Researcher: The target is the oxidative damage protection protein of Francisella tularensis, or possibly one domain of it. Its site combines helical surfaces with neighbouring loops.

Target sequence: AIQFQPLPGEIGKKIHNEISNKAWQAWLAHQTILINEYRLNLIEHKAKEFLKEEMYKILFEGKEEKPEQFSEI

Starting minibinder, 86 residues: MSKKERVKAKRARLKRLATRVQRLFLRTIRERRRAKKGSRRSRALTTALMLLSVAITVYLFATDETLDEAERMIRNLFQRAVDLVN

The two are predicted to dock like this:
């Protein structure tokens, strides 16, 4: 578990209690790559939604990418 | 001022803060790329990037109910990153 609550609210409590420090660090590194490589503008709705989806994949879906190949269904 | 107007004002302020965060974030990436690997400067810039990444994540997930707390967190993280970059 992470040593502190990184976000306010219910999502922050969930991350604090359930997510390893290593997974959290992986998200932060991935976020940096995404913003820089895709030239995302953080105030744009589409960019925010894209980043939120990527975080969920890394933290809660068993790691770094969408499991489209593994979902089948 | 109505509650709806206060929330709107808080969201606008948060967007302006996010723009400042993003500018420093991109500057920090450039400076880190230029810094000598393993240097004290490179490590400070890595820490700054982590702080700014957390601030960005806080921004992404801020809700109407958490706007004040989110703003306080982002400002704190931003200031700490500024101190490391400068």
């Amino acid at each position: 578990a992470i040593q502190f609550q990184p976000l306010p609210g219910e999502i922050g409590k969930k991350i604090h209690n359930e997510i390893s420090n290593k997974a959290w660090q992986a998200w932060l590194a991935h976020q940096t790559i995404l913003i820089n490589e895709y030239r995302l503008n953080l105030i744009e709705h589409k960019a925010k939604e894209f980043l939120k989806e990527e975080m969920y994949k890394i933290l809660f879906e068993g790691k770094e990418e969408k499991p489209e190949q593994f979902s089948e269904i | 001022m109505s509650k709806k107007e206060r929330v709107k004002a808080k969201r606008a302020r948060l967007k302006r803060l996010a723009t400042r965060v993003q500018r420093l974030f991109l500057r920090t990436i450039r400076e880190r790329r230029r810094a000598k690997k393993g240097s004290r400067r490179s490590r400070a810039l890595t820490t700054a990037l982590m702080l700014l990444s957390v601030a960005i994540t806080v921004y992404l997930f801020a809700t109407d109910e958490t706007l004040d707390e989110a703003e306080r967190m982002i400002r704190n993280l931003f200031q700490r990153a500024v101190d490391l970059v400068n």

How do they meet?

Modeller: The binder's second helix lies against target residues including Leu7, Leu28 and Gln31. Its first helix reaches target Thr32 and the Leu42 loop, while a binder loop and the third helix meet target Pro8. All structures and binding outcomes here are computed, not measured.

Researcher: What does F25I do in the first helix?

Modeller: It leaves predicted binding about the same. Binder Phe25 rests against target Thr32 and Ile35, which the smaller isoleucine only grazes. Small contact gains and losses elsewhere may balance out, so the ring appears dispensable. The parent sequence, meaning the best design so far, stays unchanged.

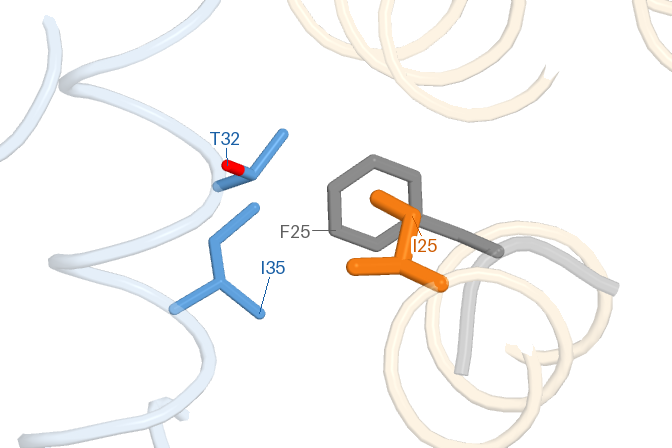
F25I beside target Thr32 and Ile35, with the old side chain gray, the new one orange and target residues blue. Throughout, dashed lines are the polar contacts of just the one model drawn; some don't hold up in repeat predictions, and the text doesn't count them.

Researcher: What about F25P/R33P/Y59F/F61L?

Modeller: That design is predicted to bind far worse and is dropped. It has no reliable placement on the target, so its contacts are unknown. Two prolines could disrupt the first helix, and Leu61 offers less hydrophobic surface than the binder's Phe61, but the effects cannot be separated.

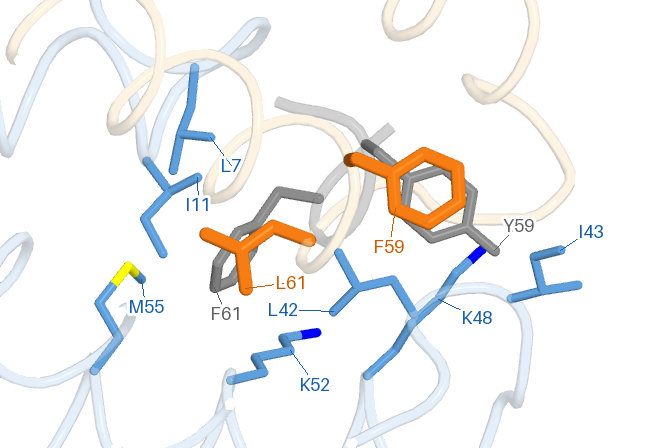
F61L and Y59F, with target Leu7, Ile11, Leu42 and Lys48.

Researcher: And V58I, in the second helix?

Modeller: This substitution is predicted to boost binding and enters the parent sequence. Valine touches target Leu7, while isoleucine also reaches Pro8. The extra carbon probably covers more of this nonpolar loop.

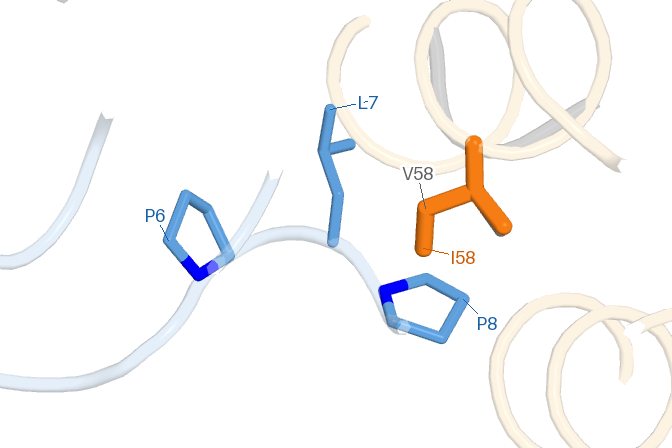
V58I beside target Pro6, Leu7 and Pro8.

Researcher: How does L26H/I29H/T57H/I58Y fare?

Modeller: It is far inferior by the score and is discarded. Binder His26 gains a hydrogen bond to target Asn36, and the other new side chains keep their predecessors' partners. However, binder Ser53 loses hydrogen bonds to target Gln31 and Thr32, and binder Val54 leaves target Leu28. The rings at 57 and 58 may displace the second helix.

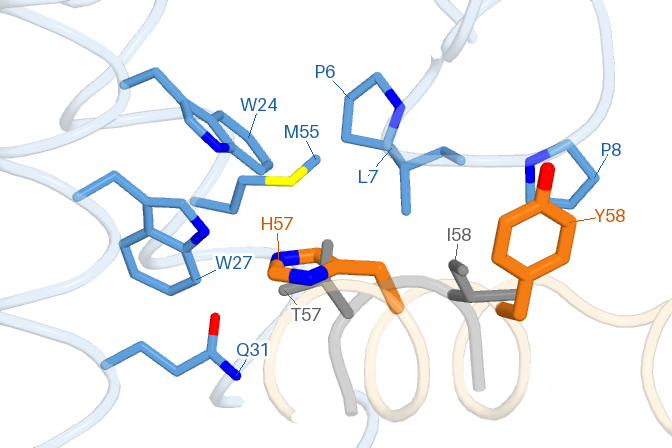
T57H and I58Y, with target Leu7, Pro8, Trp24, Trp27 and Gln31.

Researcher: What happens with Q22K in the first helix?

Modeller: It is predicted to diminish binding sharply, so glutamine stays. Binder Gln22 hydrogen-bonds to the backbone of target Leu40 and Leu42. Lysine still touches Leu42 but bonds only to Leu40. An amide can both donate and accept hydrogen bonds, whereas lysine's amine only donates, which probably suits this loop poorly.

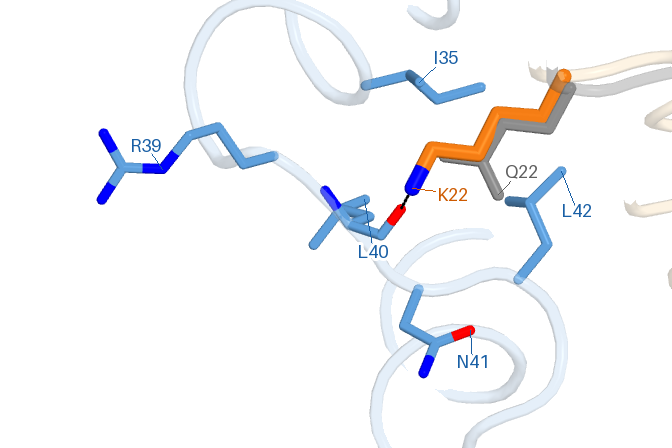
Q22K beside target Leu40, Asn41 and Leu42.

Researcher: And I29T/S53A/V54M/Y59F?

Modeller: The score is about level, and the parent sequence stands. Binder Thr29 trades packing for a hydrogen bond to target Asn36, and binder Met54 keeps contact with target Leu28. Removing the hydroxyls at 53 and 59 costs bonds to target Thr32 and the Leu42 backbone. Those bonds may be minor, or their loss may be offset.

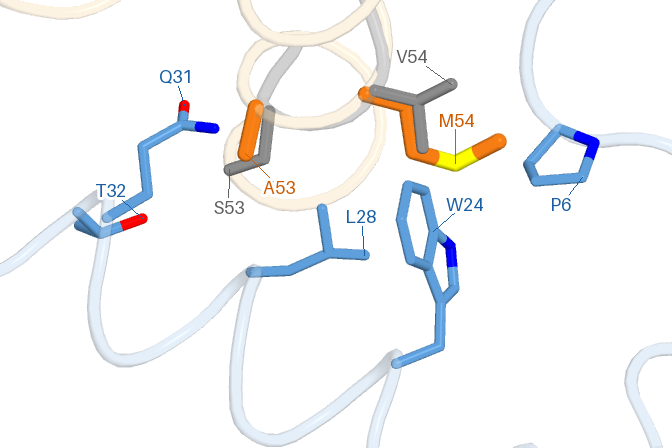
S53A and V54M, with target Leu28, Gln31 and Thr32.

Researcher: What comes of M50Q, in the second helix?

Modeller: The design is predicted to bind better and becomes the parent sequence. Both side chains only brush target Gln25 and Leu28, so the contacts do not explain the gain. A polar amide may suit the edge of the interface better than methionine.

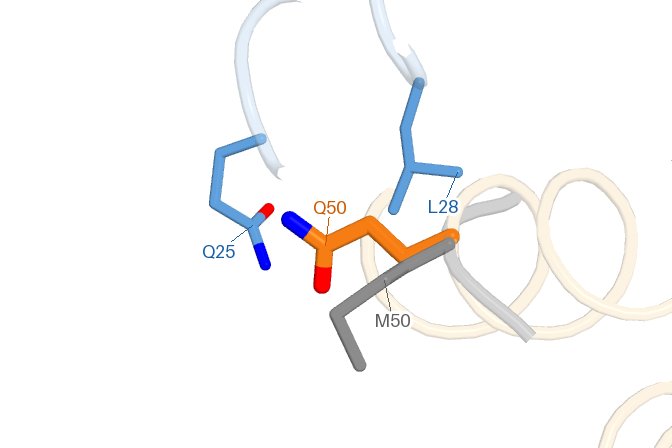
M50Q beside target Gln25 and Leu28.

Researcher: The next step is Q22R/I56V/F61G/T66Y. How does it compare?

Modeller: By the score it is much inferior, and it is not kept. Binder Phe61 sits among target Leu7, Ile11, Lys52 and Met55, where glycine makes no lasting contact. Binder Arg22 bonds to the backbone of target Arg39 and Leu40, giving up the Leu42 bond. Positions 56 and 66 retain their partners. Uncovering the hydrophobic patch and altering the loop bonds are both plausible causes.

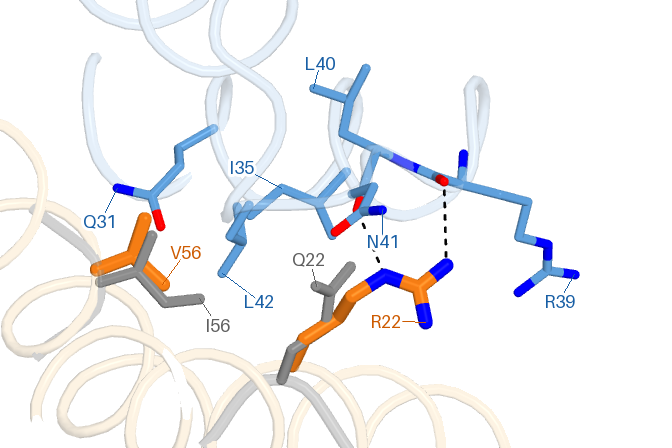
Q22R and I56V, with target Ile35, Arg39, Leu40 and Leu42.

Researcher: What about T66N in the binder's loop?

Modeller: It is predicted to bind worse, so threonine remains. Either residue touches target Pro8. Elsewhere, binder Tyr59 loses its bond to the target Leu42 backbone, although bonds appear to target Gln25 and Lys52. These mixed changes offer no clear explanation.

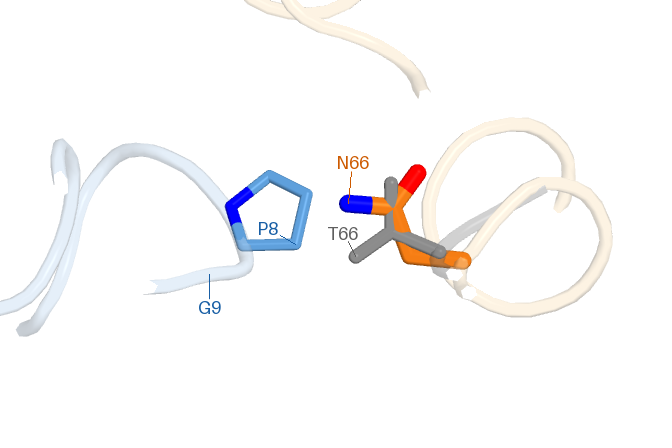
T66N beside target Pro8 and Gly9.

Researcher: And Q22M/F25W/Y59H/E69D?

Modeller: This set is predicted to diminish binding greatly and is rejected. Binder Met22 cannot make glutamine's bonds to the target backbone, and binder His59 leaves target Leu42 while bonding to Lys48. Binder Trp25 adds contact with target Asn36, and position 69 stays on target Pro8. A weaker hold on the Leu42 loop is a likely contributor.

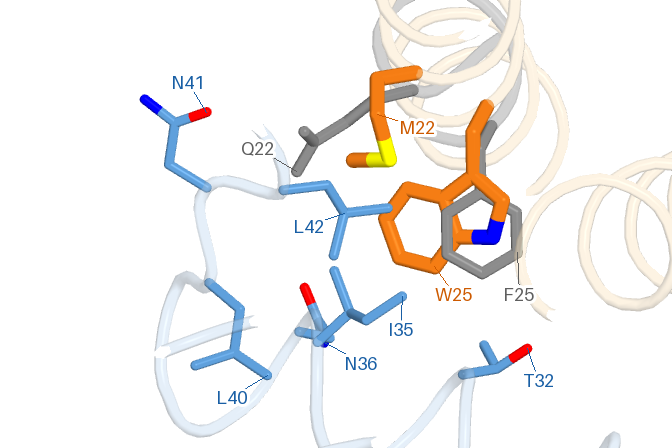
Q22M and F25W, with target Thr32, Ile35, Asn36, Leu40 and Leu42.

Researcher: What does Q22Y/Y59W/L60W/E69Y give?

Modeller: A design far inferior by the score, so the parent sequence holds. No dependable bound arrangement emerges. The binder loses its Gln22 amide, and tryptophans at 59 and 60 might crowd the surface around target Leu42, Lys48 and Leu51, though that is conjecture.

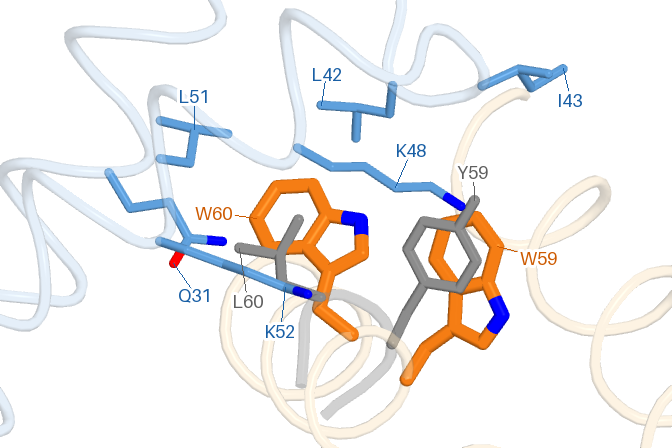
L60W and Y59W, with target Leu42, Lys48 and Leu51.

Researcher: How about V54I alone?

Modeller: Predicted binding is essentially unchanged, and valine is retained. Both side chains lean on target Leu28 from the second helix. Unlike the same substitution at 58, the added carbon finds no new partner.

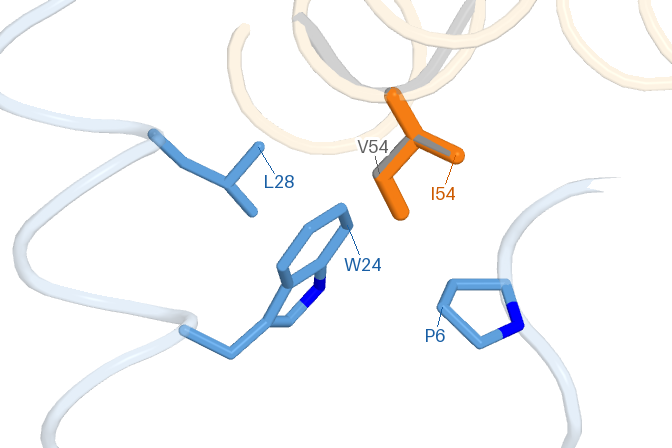
V54I beside target Pro6, Trp24 and Leu28.

Researcher: And F25K/I29R/I58V/Y59F?

Modeller: It is predicted to bind much worse and is set aside. Binder Lys25 hydrogen-bonds to target Gln31 and Thr32 but leaves Ile35. Binder Arg29 bonds to target Asn36 but leaves Thr32. Position 58 loses target Pro8, and position 59 its bond to target Leu42. The new bonds may not repay the lost contacts and the cost of partly burying charges.

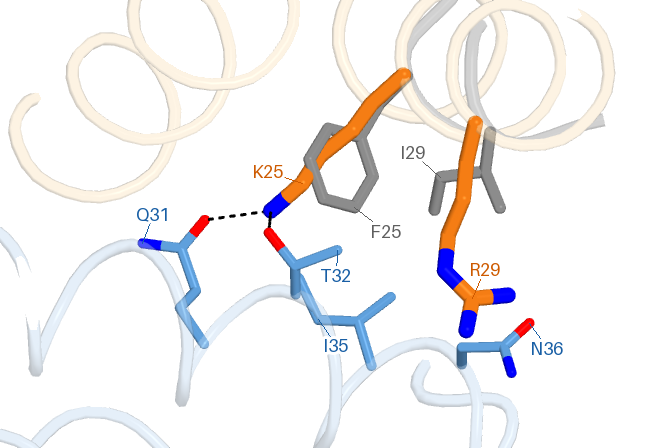
F25K and I29R, with target Gln31, Thr32, Ile35 and Asn36.

Researcher: What follows from F25I/V54S/I56A/T66H?

Modeller: It is superior by the score, and all four substitutions join the parent sequence. Binder Ile25 keeps target Thr32, while the binder's smaller Ser54 and Ala56 only skim the target. Binder His66 reaches target Gly9 as well as Pro8. Binder Lys15, Leu26 and Leu49 gain contacts with target Ile43, Asn36 and Thr32 respectively, although the bonds from binder Ser53 to target Thr32 and binder Tyr59 to target Leu42 disappear, as does the Pro8 contact of binder Ile58. Smaller side chains may let the helices settle differently, but no single substitution can take the credit.

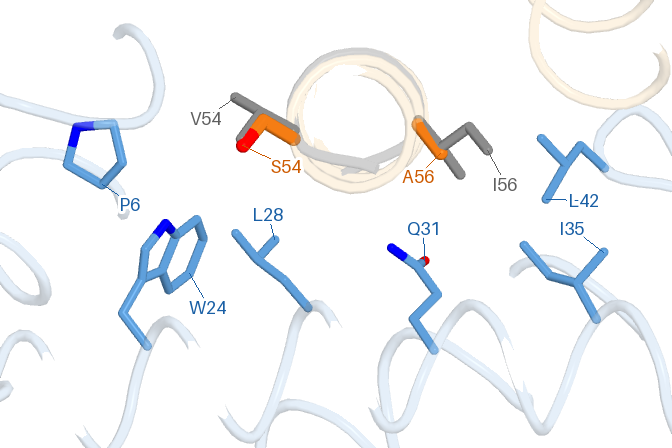
I56A and V54S, with target Trp24, Leu28, Gln31 and Leu42.

Researcher: How does K15E/Q22Y/L49G/T57Y do?

Modeller: It is predicted to diminish binding severely and is not adopted. Its position on the target is too uncertain to read contacts from. In the parent sequence, Thr57 fits against target Leu7 and Trp24 and bonds to Trp27 and Gln31, a setting that may not hold tyrosine. The other substitutions also replace contacting side chains, including binder Gln22.

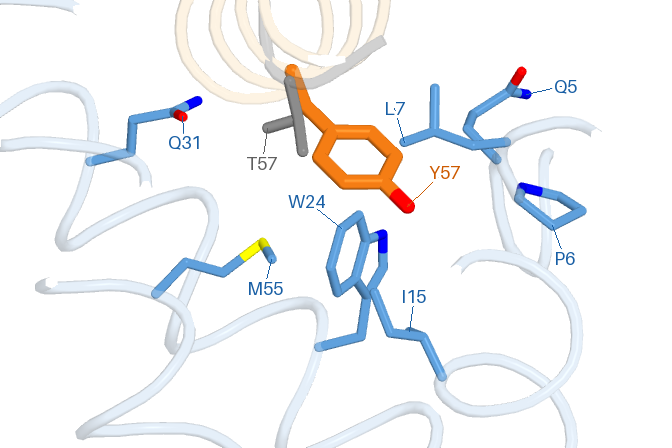
T57Y beside target Leu7, Trp24 and Gln31.

Researcher: And A18F/A56W/H66D/E69V?

Modeller: That variant is predicted to bind far worse and is dropped. Binder Phe18 and Trp56 both press on target Leu42, with Trp56 also reaching target Gln31, Ile35 and Leu51. Meanwhile binder Gln22 loses its packing and its bonds to the target backbone, suggesting that the rings push it away. Positions 66 and 69 keep target Pro8, but the Gly9 contact goes.

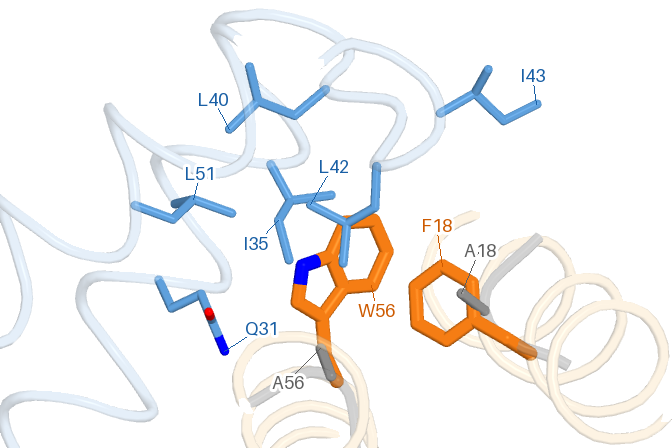
A56W and A18F, with target Gln31, Ile35, Leu40, Leu42 and Leu51.

Researcher: Which design is best overall?

Modeller: The one carrying F25I/M50Q/V54S/I56A/V58I/T66H. It is predicted to bind far better than the start, with a confidently modelled interface in which binder Gln50 hydrogen-bonds to target Gln25.

Final sequence: MSKKERVKAKRARLKRLATRVQRLILRTIRERRRAKKGSRRSRALTTALQLLSSAATIYLFATDEHLDEAERMIRNLFQRAVDLVN

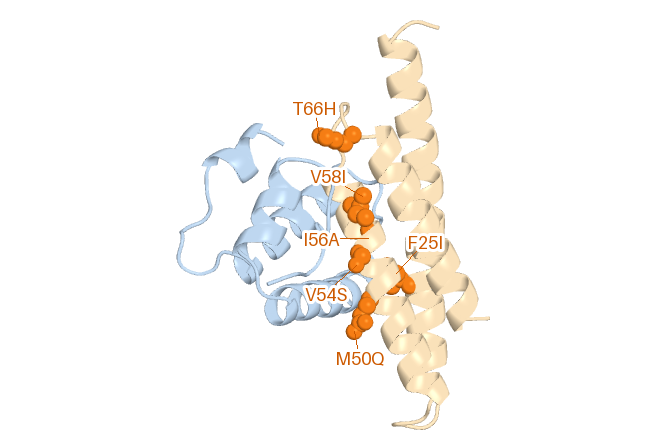
The final complex, with the target pale blue, the binder pale orange and side chains that differ from the start as orange spheres.

Researcher: So what does this target want from a binder?

Modeller: The predictions favor glutamine at binder position 22, bonding to the backbone of target Leu40 and Leu42. Every design replacing it scores far worse, though only lysine is tried alone. They also favor isoleucine at 58, beside target Leu7, and polar glutamine at 50.

With less direct support, they favor keeping the binder's small, polar Thr57 against target Trp27 and Gln31, and its hydrophobic Leu60 and Phe61 on the patch around target Leu7, Leu51 and Met55. Binder Tyr59 lays a ring on target Leu42, and binder His66, Glu69 and Met73 cover target Pro8. Isoleucine suffices at 25, and small residues are tolerated at 54 and 56.

The combined steps argue against prolines in the first helix, positive charges at 25 and 29, and large rings at 18, 56 or 57, especially where added bulk disturbs existing hydrogen bonds.